The target is an MmcQ-like protein from Pedobacter.

Target sequence: MTPDSFRELALSFENVVETPNVNKNSFKVDEKIFITIDNVNMKAVFRLTPKEQQKFSDLDPSAIYPAQAGWGKQGWTIFELNFIEAETIEEVLKLSYCSAAPDELAAKYK

Starting binder sequence: SEKEKIVDEMKEMMINFANFDGPEILLDAHNEKDDEKKKEKVKILDEIEDIMEDVVENYEKYSLEELEEKKKEFKELFKEIKNQ

Modelled complex:
Amino acid sequence: MTPDSFRELALSFENVVETPNVNKNSFKVDEKIFITIDNVNMKAVFRLTPKEQQKFSDLDPSAIYPAQAGWGKQGWTIFELNFIEAETIEEVLKLSYCSAAPDELAAKYK
Amino acid sequence: SEKEKIVDEMKEMMINFANFDGPEILLDAHNEKDDEKKKEKVKILDEIEDIMEDVVENYEKYSLEELEEKKKEFKELFKEIKNQ
């Protein structure tokens, strides 16, 4: 998945706003960041539930793993985007959005 | 209670960090190529979480003055990591 394709996918969800900062881009819904990407290193951090984090980490622990220490325990998960299938990225992006979005918006994607 | 208000304030600081500055800072620390800079960033981030966990679990054991001091330390750590 390219940086541009990732951006287009993240913006496709309702009420998403981007906040570019040099090589990084953060995507928000309801004033909350649900994903941040480093476009140079092709790594993203997603906020997932602990159950979702475990599920995806089990697929490939070298490419999908918790962020450092207590932040990982809160559900923040690192994704090595160059080593993950596009379908998996799309699934986790939807999950991260739904975790941050108000219930009314999230319901549209469930 | 006054102790619970301090805990709630600290929780709000964590929520604001996670929703605004935190994700970029987490990625910066993860991608940091300088080993000494990376260790420093990770140490500060770990300290933030350790203080929050301690306060959530143990706030009733601390005096109000002790909790205010922990909150001040907590604020200073957020300022420090944002200046990295």

All structures and effects here are computed by a structure prediction model, and none has been confirmed by experiment.

What happens with valine in place of Phe17, in the binder's first helix? Predicted affinity decreases. The phenylalanine rests against Trp71, a helical residue of the target, whereas the shorter valine only grazes it, so lost ring-to-ring packing is a likely cause. The binder's His30 also loses its hydrogen bond to target Lys43. The starting design remains the template, the design on which the next step builds.

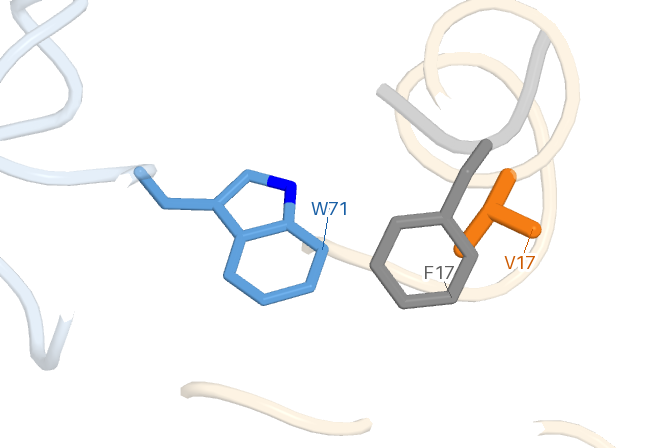
Valine in place of Phe17 near target Trp71, with the old side chain gray, the new one orange and target residues blue. Throughout, dashed lines are the polar contacts of just the one model drawn; the text goes by what most predictions agree on, which may be fewer bonds.

How does tyrosine in place of Met14, on the same helix, compare? It is inferior by the score and is dropped. Methionine lies against target Trp71, while tyrosine only brushes Trp71 and Gln74, and the binder's Leu27 loses touch with target Ile37. A flexible side chain probably follows the tryptophan's surface more easily here than a rigid ring.

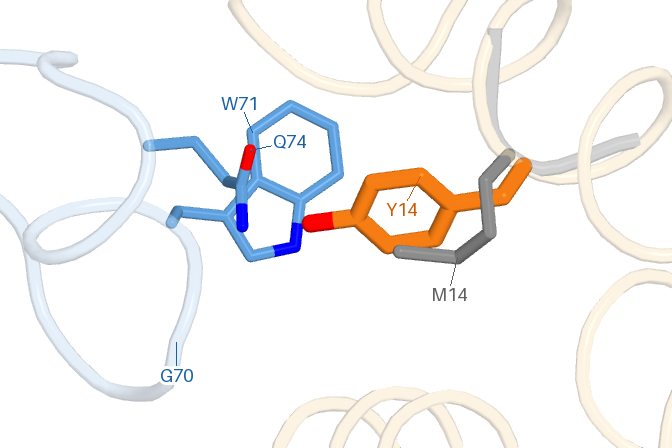
Tyrosine in place of Met14, with target Gly70, Trp71 and Gln74.

What follows from lysine in place of Phe17 together with alanine in place of Leu26? The pair is expected to hurt greatly, and the template stands. Both original residues contact target Trp71, and Leu26 also reaches Trp76 on a strand. The model cannot place the mutant reliably, so its contacts are unknown. Removing hydrophobic cover from the tryptophans could explain this, but the two mutations cannot be judged separately.

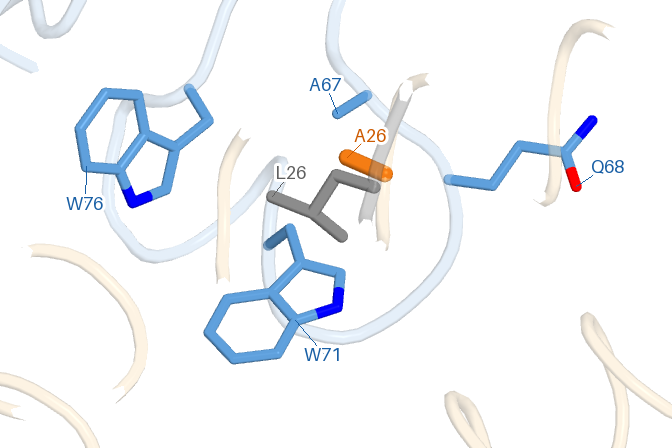
Alanine in place of Leu26, with target Ala67, Gln68, Trp71 and Trp76.

Suppose the first helix takes tyrosine in place of Asn19 and arginine in place of Ala29: what then? Predicted affinity decreases sharply, so neither is kept. In the template, Asn19 lies against target Lys32 and forms a backbone-to-backbone hydrogen bond with Ile33, while Ala29 just skims Gln68. The mutant has no trustworthy binding position. Either larger side chain might crowd the interface, and this step cannot tell which.

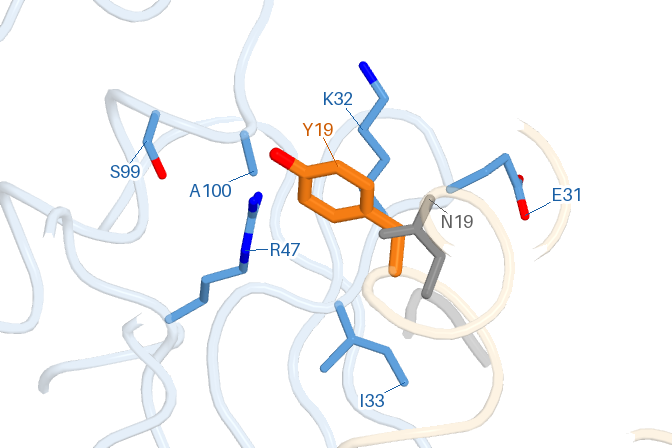
Tyrosine in place of Asn19, with target residues including Glu31, Lys32 and Ile33.

What is the effect of proline in place of Phe20 plus isoleucine in place of Glu24? This design is predicted to bind far more weakly and is set aside. Position 20 touches the target only lightly with either residue. Isoleucine keeps the glutamate's contact with target Lys24 but cannot make its hydrogen bond to Asn21. The binder's Pro23, Leu27 and Glu49 also lose packing, though Val42 gains some. Proline lacks the backbone NH used in helical hydrogen bonds and may distort the helix, but neither mutation is tested alone.

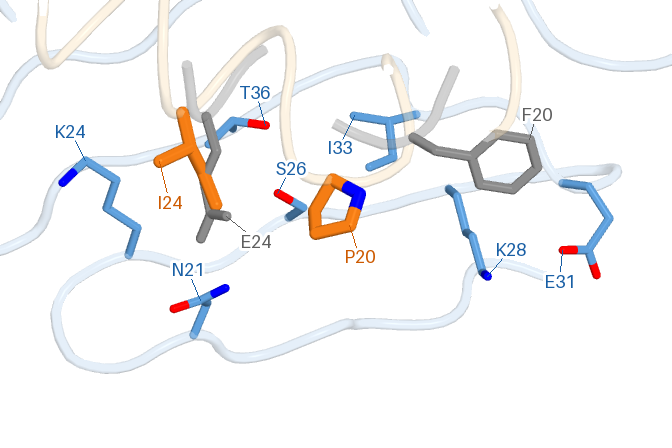
Isoleucine in place of Glu24 and proline in place of Phe20, with target residues including Asn21, Lys24 and Ile33.

In the binder's second helix, how does tyrosine in place of Leu45 fare? It is far inferior by the score, leaving the template unchanged. Tyrosine keeps the leucine's contact with target Trp71, reaches Gly70 and hydrogen-bonds to Gln74. The binder's Ile25 and Leu26 gain contacts too, but Met14 leaves Trp71 and His30 leaves target Lys43. The larger ring seems to rearrange its neighbors, showing that new contacts can come at the expense of existing ones.

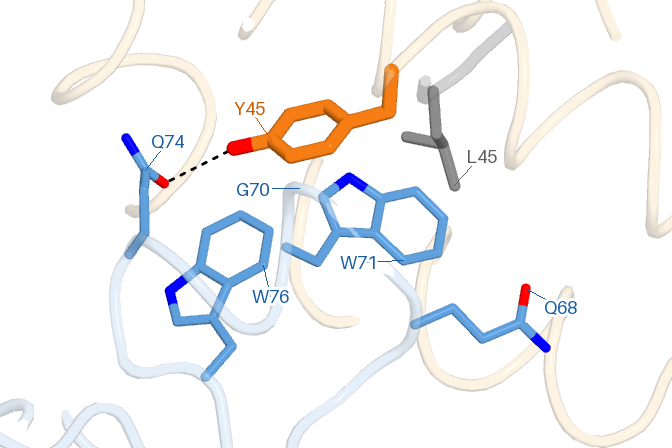
Tyrosine in place of Leu45, with target residues including Gly70, Trp71 and Gln74.

One turn along that helix, what does histidine in place of Glu49 do? Predicted affinity increases, and this design becomes the template. Like the glutamate, histidine meets target Gly70 and Trp71, and it adds both packing and a hydrogen bond with Gln74. A compact polar ring plausibly suits this spot between an aromatic side chain and an amide. The gain comes even though the binder's Leu27 loses contact with target Ile37.

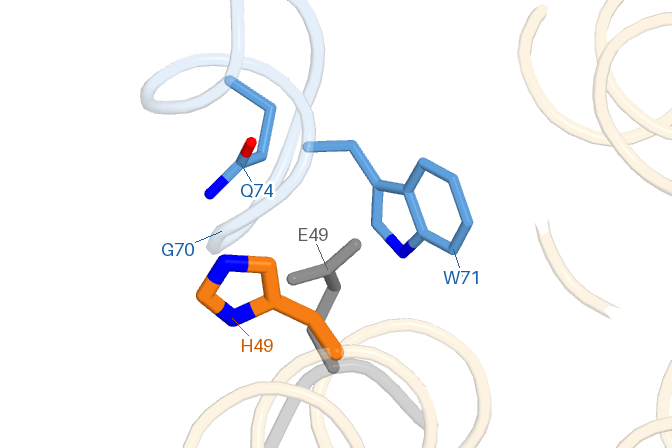
Histidine in place of Glu49, with target Gly70, Trp71 and Gln74.

On this template, what comes of isoleucine in place of Phe17? The mutation is expected to hurt badly and is discarded. Like valine, isoleucine makes only glancing contact with target Trp71, and a new contact between the binder's Leu27 and target Ala44 does not compensate. Hydrophobicity alone appears insufficient at position 17, where phenylalanine offers reach and a flat aromatic face.

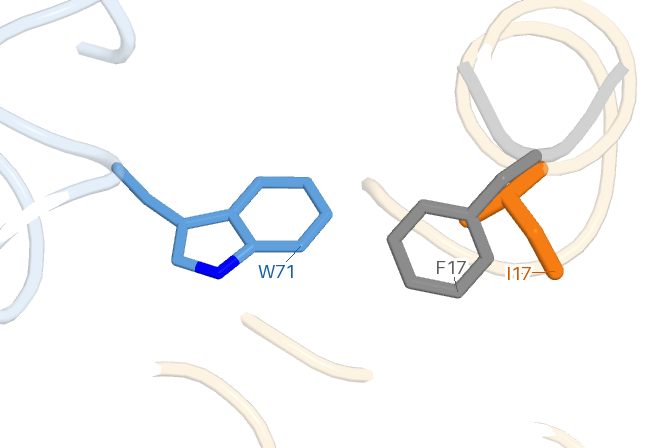
Isoleucine in place of Phe17, with target Trp71.

How does the design respond to valine in place of Asn19 combined with tyrosine in place of His49? It is predicted to bind much more weakly, so the template is retained. Asn19 had been touching target Lys32 and hydrogen-bonding to the backbone of Ile33, while His49 met Gly70, Trp71 and Gln74. With both replaced, the model settles on no dependable arrangement. Two separate contact sites change at once, so the loss cannot be assigned to either.

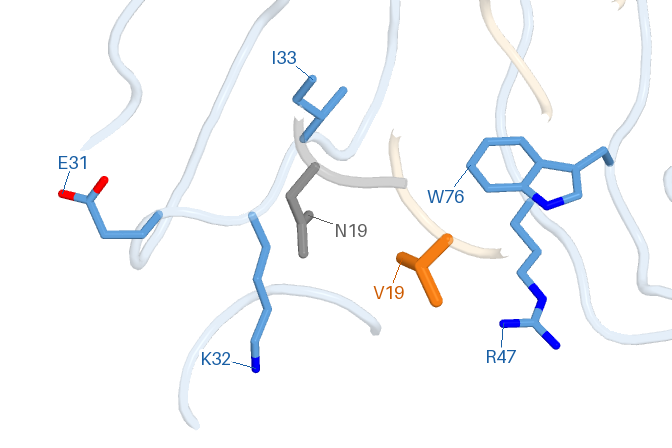
Valine in place of Asn19, with the variant laid onto the earlier design's pose near target residues including Glu31, Lys32 and Ile33.

What about phenylalanine in place of Leu26? Predicted affinity decreases, and leucine stays. Both side chains sit against target Trp71 and Trp76, so the contacts do not explain the difference. Leucine may simply fit the space beside the two tryptophans better.

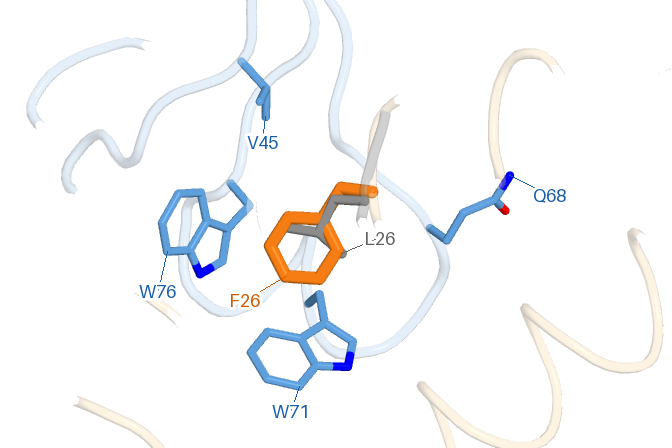
Phenylalanine in place of Leu26, with target Val45, Gln68, Trp71 and Trp76.

What results from glycine in place of Asp46, in the second helix? The design is superior by the score and takes over as the template. Aspartate lightly touches target Ala69, Gly70 and Trp71, and glycine only Ala69. The binder's Leu27 gains contact with target Ala44, while hydrogen bonds from His30 to target Lys43 and from His49 to Gln74 disappear. These contacts offer no clear explanation. Perhaps removing a charged side chain eases the approach to the target's Ala69–Gly70 loop, although glycine usually makes a helix less stable.

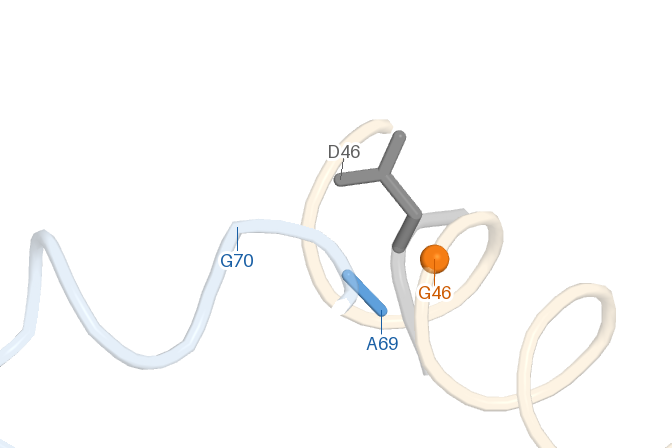
Glycine in place of Asp46, with target Ala69 and Gly70.

Back in the first helix, what does serine in place of Asn31 bring? Predicted affinity is essentially unchanged, and the template keeps its asparagine. Serine still touches target Asn41 but gives up the hydrogen bonds to Asp38 and Lys43, while the binder's His30 gains contact with Ala67. Those bonds appear to be worth little overall, possibly because water can satisfy the same groups.

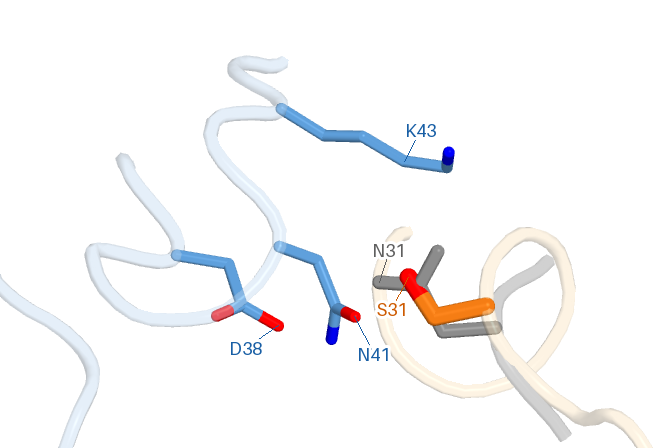
Serine in place of Asn31, with target Asp38, Asn41 and Lys43.

How does tyrosine in place of Pro23 turn out? Predicted affinity decreases steeply, and proline is kept. Proline nestles against Ile33, Thr36 and Trp76 on the target's strands. Tyrosine leaves Thr36, spreads to Phe34, Ile35, Val45, Phe46 and Arg47, and hydrogen-bonds to the Arg47 backbone. Meanwhile the binder's Asn19 loses its bond to the Ile33 backbone and His49 comes away from Trp71. The bulky ring probably shifts the binder out of its earlier fit.

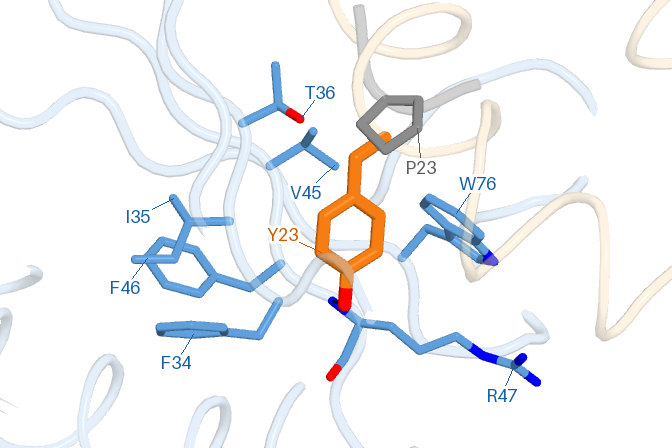
Tyrosine in place of Pro23, with target residues including Phe34, Thr36, Arg47 and Trp76.

What changes with methionine in place of Leu27? The design is predicted to bind more weakly and is not carried forward. Leucine covers target Thr36, Ile37, Lys43, Ala44 and Val45, whereas methionine keeps the last three and trades the first two for Asp38. The binder's Pro23 also loses Thr36, and Glu24 switches its hydrogen bond from target Asn21 to Ser26. Branched leucine seems to fill this patch of strands better than a linear side chain.

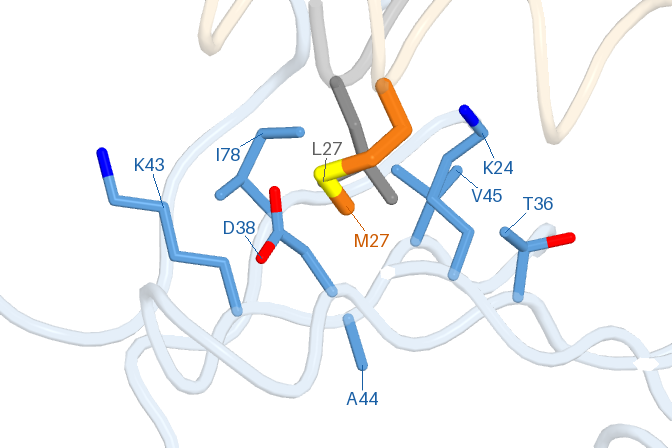
Methionine in place of Leu27, with target residues including Thr36, Asp38, Lys43 and Val45.

What happens when asparagine in place of Phe20 accompanies serine in place of Asn31? The pair is expected to help, and both enter the template. Either residue at position 20 only grazes target Lys28 and Ile33. Serine again gives up the bonds to Asp38 and Lys43, and the binder's His30 again gains Ala67. Because serine alone was neutral on the same template, the gain probably comes from Asn20, alone or in combination. Its contacts do not show why, but a polar residue may suit a position where a large hydrophobic ring found little to cover.

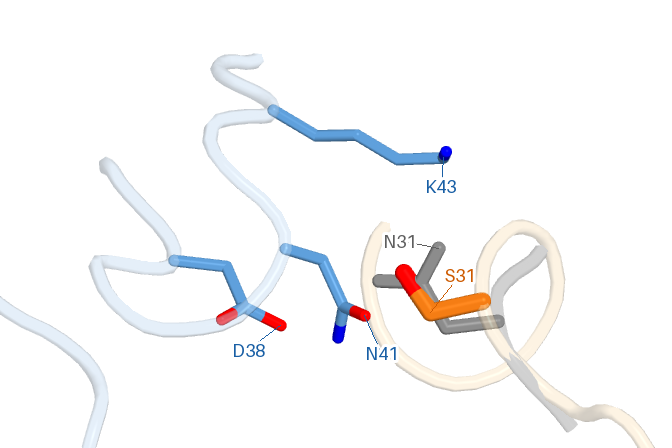
Serine in place of Asn31, with target Asp38, Asn41 and Lys43.

What is the consequence of alanine in place of Glu24? The two designs are about level by the score, so glutamate remains. Alanine still meets target Lys24 but loses the packing and hydrogen bond with Asn21, which therefore look dispensable. In hindsight, losing that bond is unlikely to explain the large drop with Pro20 and Ile24.

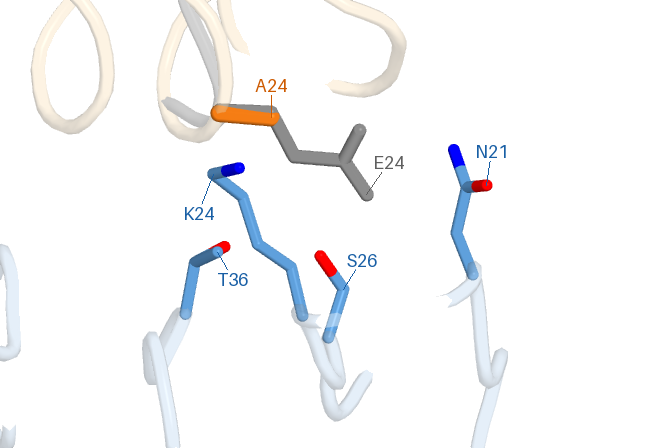
Alanine in place of Glu24, with target Asn21, Lys24, Ser26 and Thr36.

How does arginine in place of Lys38, in the second helix, perform? Predicted affinity holds about steady, and the template stays as it is. Lysine only skims target Gln68, and arginine makes no consistent contact with the target. Little change is reasonable when one positive side chain replaces another at the rim of the interface.

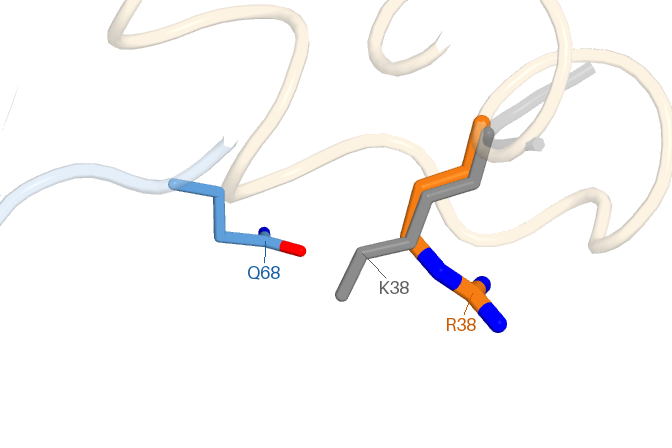
Arginine in place of Lys38, with target Gln68.

What does isoleucine in place of Asn19 do on its own? It is expected to hurt severely and is rejected. Asn19 lies against target Lys32, hydrogen-bonds to the Ile33 backbone and has a backbone hydrogen bond with Lys28. Isoleucine loses these and only brushes Glu31, Lys32 and Ile33, while the binder's Glu24 loses packing with Asn21. A small polar side chain appears to suit this stretch of target backbone, consistent with the poor results of both pairs that replaced Asn19.

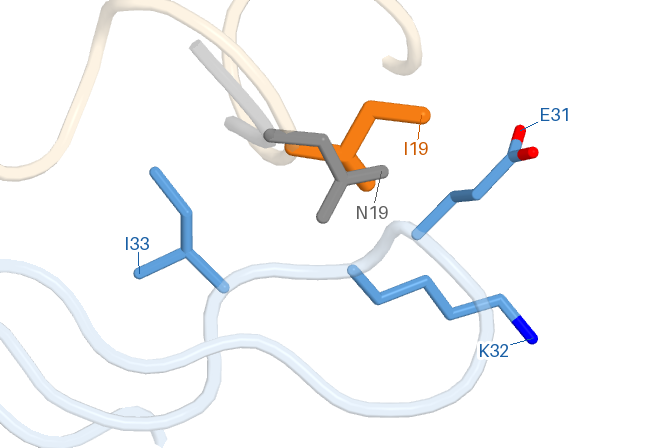
Isoleucine in place of Asn19, with target Glu31, Lys32 and Ile33.

The best design overall carries Asn20, Ser31, Gly46 and His49. It is far superior to the starting binder by the score, and its interface is predicted with confidence.

Final binder sequence: SEKEKIVDEMKEMMINFANNDGPEILLDAHSEKDDEKKKEKVKILGEIHDIMEDVVENYEKYSLEELEEKKKEFKELFKEIKNQ

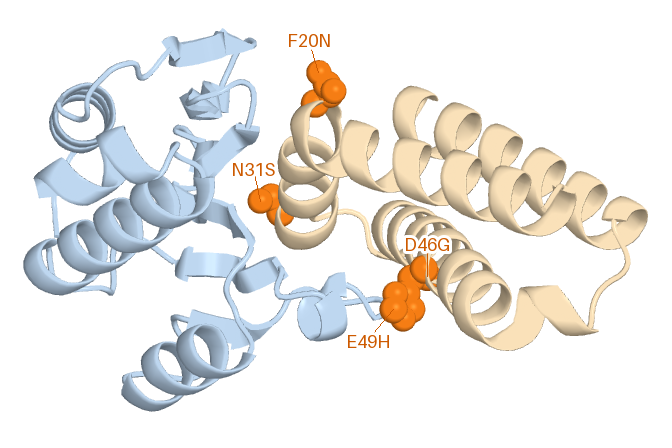
The whole final complex, with the target pale blue, the binder pale orange and the side chains that differ from the start as orange spheres.

For this target, the predictions favor a binder that surrounds Trp71 with well-fitted side chains: flexible methionine at binder position 14, aromatic phenylalanine at 17, leucines at 26 and 45, and histidine at 49, which also reaches target Gln74. Along the target's strands, they favor a compact proline at 23, a branched leucine at 27 and an asparagine at 19 that can hydrogen-bond to the Ile33 backbone. At the lightly touching positions, glycine is preferred to aspartate at 46, and asparagine probably to phenylalanine at 20. Binder positions 24, 31 and 38 tolerate alanine, serine and arginine, respectively.

The predictions argue against shrinking Phe17, making position 19 hydrophobic, swapping Leu27 for methionine, or putting large aromatic rings at 14, 23, 26 or 45. They also caution against proline at 20, though it appears only in a pair. Throughout, preserving the fit around the target's tryptophans and strands seems to matter more than adding contacts or hydrogen bonds.